A binder for this site on a bacterial ABC transporter domain-containing protein has to cover a mixed surface, where greasy helical side chains lie beside polar loops, exposed backbone and charges of both signs. The binder here is a nanobody. All structures and binding effects are computed predictions, with no experimental measurements behind them.

Target sequence: MPILHVANVSKSYGKHQILSNVNFSADTGQILGLIGPSGSGKTTLIKLIMGMEVPSTGTVEVLSKKVPNLELLQKIGYMAQSDALYQDLTGLENLSFFASMFLMNKNEQKDRIAYVTHIVQLENAIQKKVLTYSGGMKRRLSLAIALIQNPEILILDEPTVGIDPELRKSIWQELDRLKNDEQKTIVVTTHVMDEAEKCDELTMIREGKVITTGSPQALKEAYQVSNLEDVFLKAGGVSDAHQGPR

Starting nanobody: QVQLQESGGGLVQPGSSLRLSCAASGFTFEEALMHWVRQAPGKGPEWVSIIDGDNTDTNYATSVKGRFSISRDNPSKTLYLQMNSLRPEDSAVYYCARIDIYDGSDFGIGLKFYRGQGTQVTVSS

Numbering is sequential along each chain and follows no antibody scheme. Initially, the binder's framework rests against target Y86, L89, F97, S100 and M101, while CDR2 gathers around target L70. CDR3 covers target T43, M52 and Y78 and pairs with the backbone of target Q81.

With I50->W and F113->V installed, the nanobody is predicted to bind far worse than the start. Binder I50 originally sits against target L70, and binder F113 against target Y86. The variant cannot be placed reliably, so its contacts are unknown. Tryptophan may crowd one patch while valine underfills the other, but neither swap can be blamed alone.

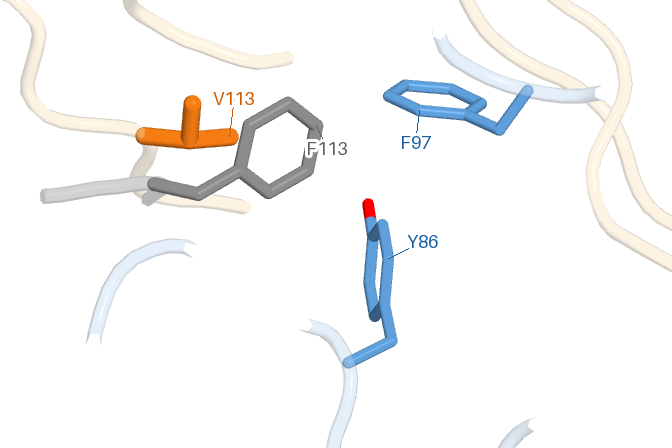
F113->V near target Y86 and F97, with the variant laid onto the earlier pose, the old side chain gray, the new one orange and target residues blue. Throughout, dashed lines are the polar contacts of just the one model drawn; the description keeps to bonds found in a majority of the models.

Against the start, I101->R with G108->A is expected to lose on binding. Binder I101 nestles among target K47, M52 and Y78, and the backbone of binder G108 hydrogen-bonds to target Q81. This variant also lacks a dependable pose. A charge in a largely greasy pocket is a plausible cost, as is losing glycine's flexibility.

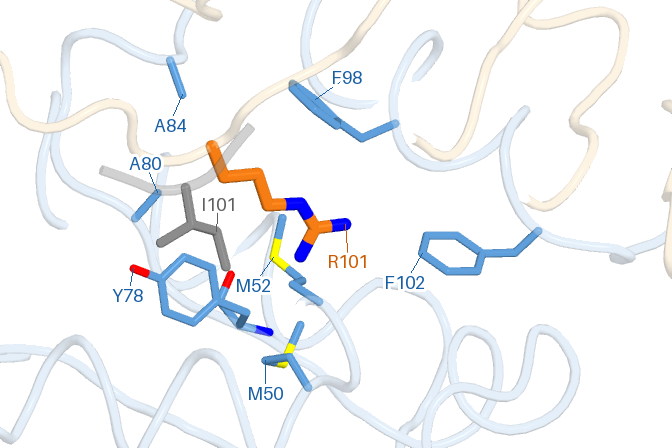
I101->R laid onto the earlier pose, among target M52, Y78, A80 and F98.

Checked in silico, S105->K looks like a wash. Binder S105 has no stable partner, and lysine only grazes target S38. Elsewhere the binder gains packing on target L103 but sheds some on target Y86 and T43. The start is retained.

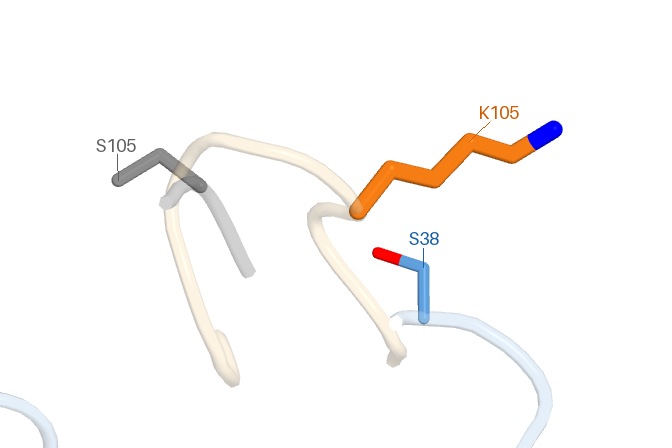
S105->K beside target S38, with the old binder laid onto the new pose.

With S105->D in place, the model predicts an equivalent binder. Aspartate likewise only brushes target S38. Opposite charges give the same outcome, suggesting that this position is too peripheral for charge to matter much.

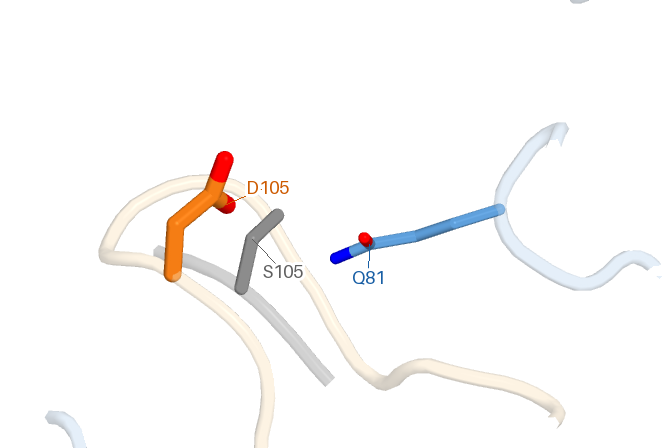
S105->D shown with target Q81.

Against the start, I101->V with L111->V likely ties on computed binding. At binder position 101, valine gives up target Y78, keeps K47 and M52, and adds a backbone hydrogen bond to K47. Binder V111 keeps leucine's contacts with target Y78, A80 and A84 and pairs with the A84 backbone. The new hydrogen bonds may offset the smaller side chains.

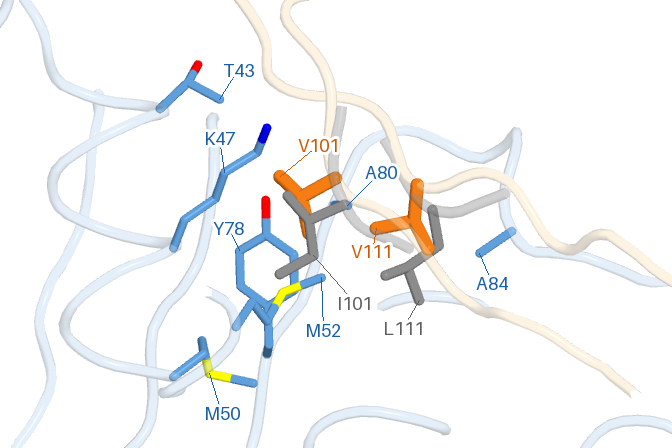
I101->V and L111->V among target K47, M52, Y78, A80 and A84.

Modelled together, D100->E and D103->E make little difference to binding. Binder position 100 loses its faint touch on target M52. Binder D103 packs against and hydrogen-bonds to target T43, whereas the longer E103 reaches target S38 and the G39 backbone. This looks like one polar anchor traded for another.

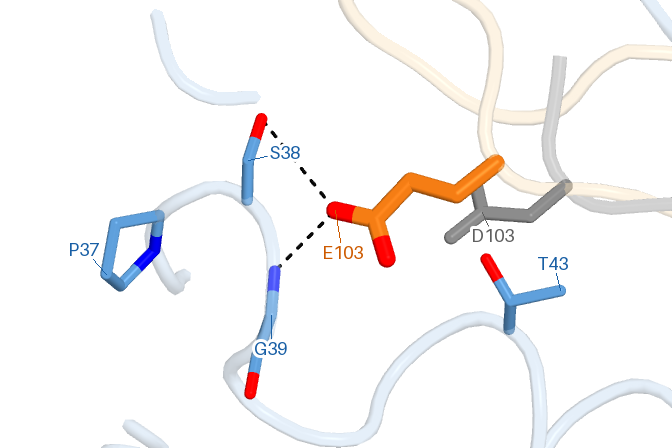
D103->E near target S38, G39 and T43.

With D100->E and I109->L installed, predicted binding is about the same. Binder E100 again finds no lasting partner. Binder L109 preserves isoleucine's packing on target T43 and I46 and its backbone hydrogen bonds to target Q81 and D157. It also reaches target Y78, with no evident benefit, so the start remains the best design so far.

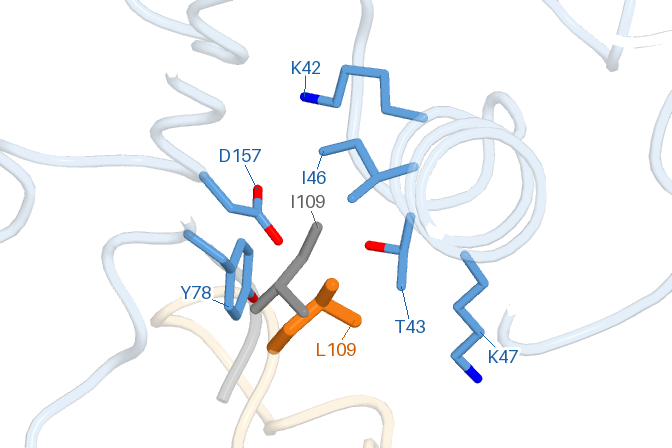
I109->L among target T43, I46, Y78 and D157.

Against the start, L33->F with D103->E is predicted to win on binding. In CDR1, binder L33 hardly reaches target L70 and L73, while phenylalanine lies against both and against target G51. Binder E103 again exchanges target T43 for S38 and G39, and packing appears elsewhere on target V54 and L103. Since the earlier variant containing E103 ties, a ring filling the hydrophobic patch is the likelier explanation, though it is never tested alone. Both swaps carry forward.

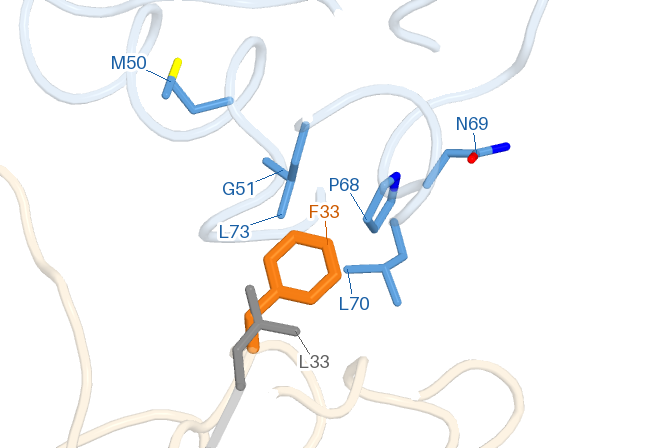
L33->F beside target G51, L70 and L73.

Checked computationally on that background, L111->M looks like a binding upgrade. Here binder L111 contacts target Y78 and A84, and methionine adds target A80, although binder N59 lets go of target L103. The longer, unbranched chain may mould to this surface better. Fit probably matters more than reach, because leucine and valine also touch A80 in earlier models. M111 is kept.

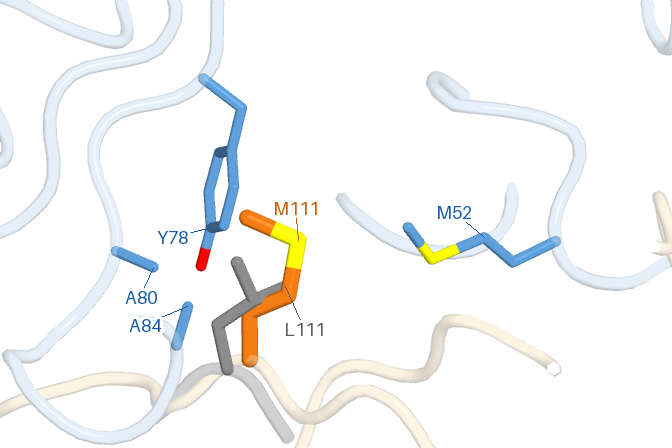
L111->M among target M52, Y78, A80 and A84.

With I101->L and F107->V added, the binder is expected to equal the best design so far. Binder L101 retains target I46, K47, M52 and Y78 but loses T43. Binder V107 keeps phenylalanine's contact with target H191, adding packing on target E158 and a backbone hydrogen bond to target Q81. The changes may cancel, and neither is kept.

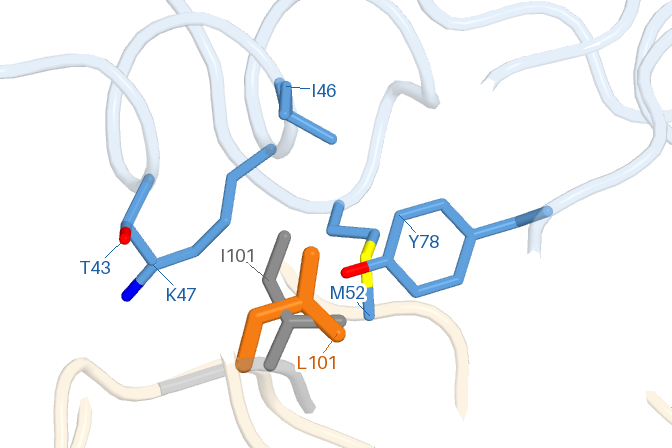
I101->L among target I46, K47, M52 and Y78.

Against the best design so far, I109->L alone likely ties on predicted binding. Packing on target T43 and D157 persists, as do the backbone hydrogen bonds. Leucine picks up target I46 just as binder I101 releases it, so the contact seems merely to change hands. Isoleucine stays.

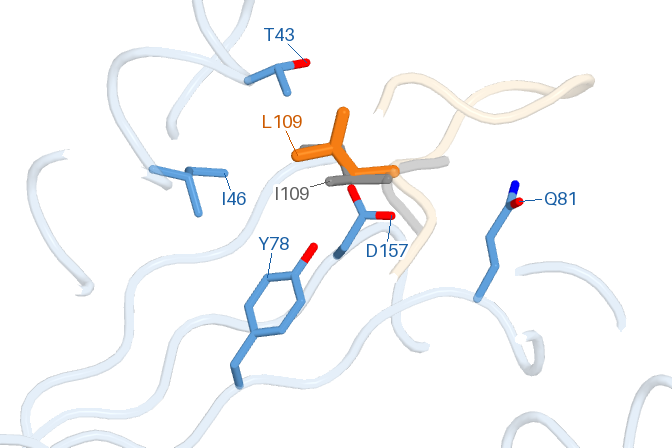
I109->L near target T43, I46, Q81 and D157.

Evaluated in silico, T58->S with I109->M looks like a step up in binding. Binder position 58 only skims target L70 with either side chain. Binder M109 keeps isoleucine's contacts and adds target I46, while binder I101 withdraws from target T43 and I46. Leucine has the same partners as methionine and only ties, so the contacts do not explain the gain. Methionine's flexibility or an indirect effect of serine could contribute. Both swaps carry forward.

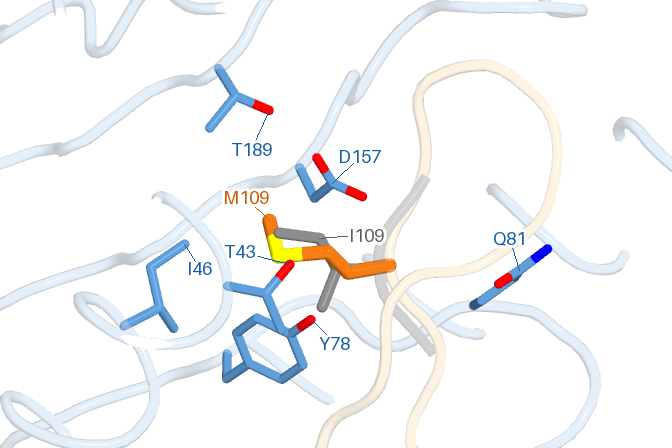
I109->M among target T43, I46, Q81, D157 and T189.

With E31->N installed, the computed result is an equivalent binder. Binder E31 forms a salt bridge with target K11, hydrogen-bonds to the backbone of target V54 and packs against that residue. Asparagine keeps only the packing. The polar links may be worth little because water competes for them. E31 stays.

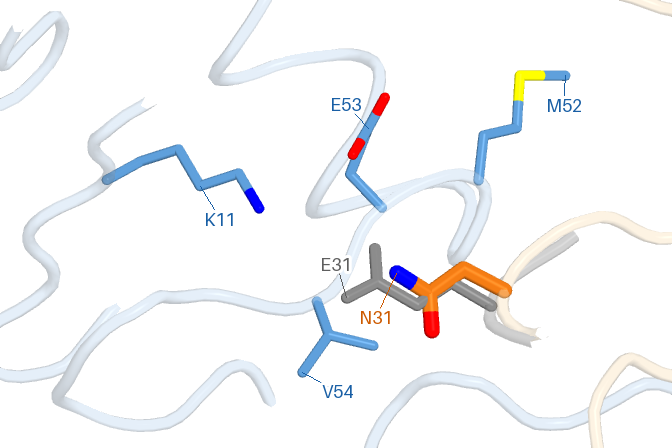
E31->N near target K11, E53 and V54.

Against the best design so far, F33->P with G108->D is predicted to lose on binding. Proline abandons the ring's contacts with target G51, L70 and L73 and touches target M52 instead. Binder G108 sits lightly by target Q81 and D157, whereas aspartate presses on Q81 and brings a negative charge close to D157. Lost packing and repulsion could both contribute, and neither swap is kept.

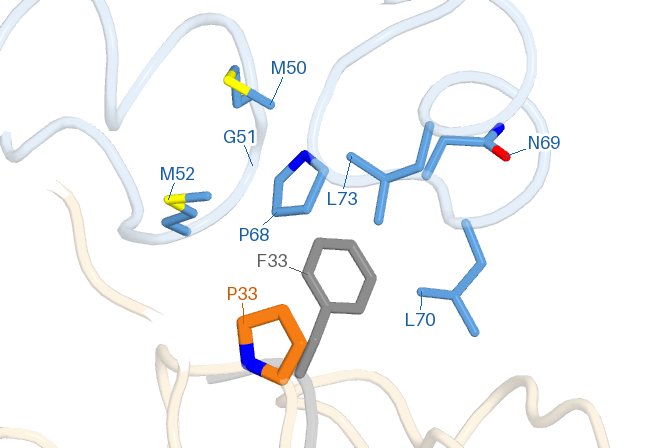
F33->P among target G51, M52, L70 and L73.

The best design overall carries L33->F, T58->S, D103->E, I109->M and L111->M. It is predicted to bind far better than the start, with a confidently modelled interface.

Final sequence: QVQLQESGGGLVQPGSSLRLSCAASGFTFEEAFMHWVRQAPGKGPEWVSIIDGDNTDSNYATSVKGRFSISRDNPSKTLYLQMNSLRPEDSAVYYCARIDIYEGSDFGMGMKFYRGQGTQVTVSS

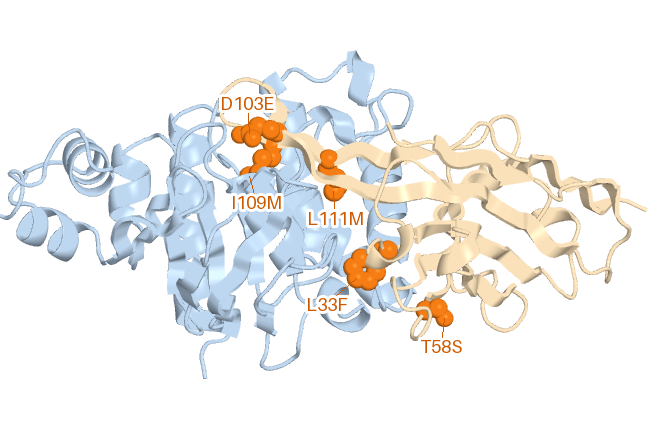
The whole final complex, with the target pale blue, the binder pale orange and side chains that differ from the start as orange spheres.

For this target, the predictions favor well-fitted hydrophobic side chains supported by backbone hydrogen bonds. The clearest preference is methionine at binder 111, against target Y78 and A84. Paired swaps also support an aromatic ring at binder 33, over target L70 and L73, and methionine at binder 109, whose backbone holds target Q81 and D157. Binder 101 appears to accept isoleucine, leucine or valine, and either acid at binder 103 finds hydrogen bonds, while binder 31 and 105 tolerate changes of charge. Binder V37, P45, W47 and F113 cover the patch around target F97, and binder I50 covers target L70.

The cautions all come from paired swaps, so their individual weights are uncertain. On the binder, the predictions disfavor extra bulk at 50 with a smaller residue at 113, arginine at 101 with loss of glycine at 108, and proline at 33 with an acid at 108 beside target D157.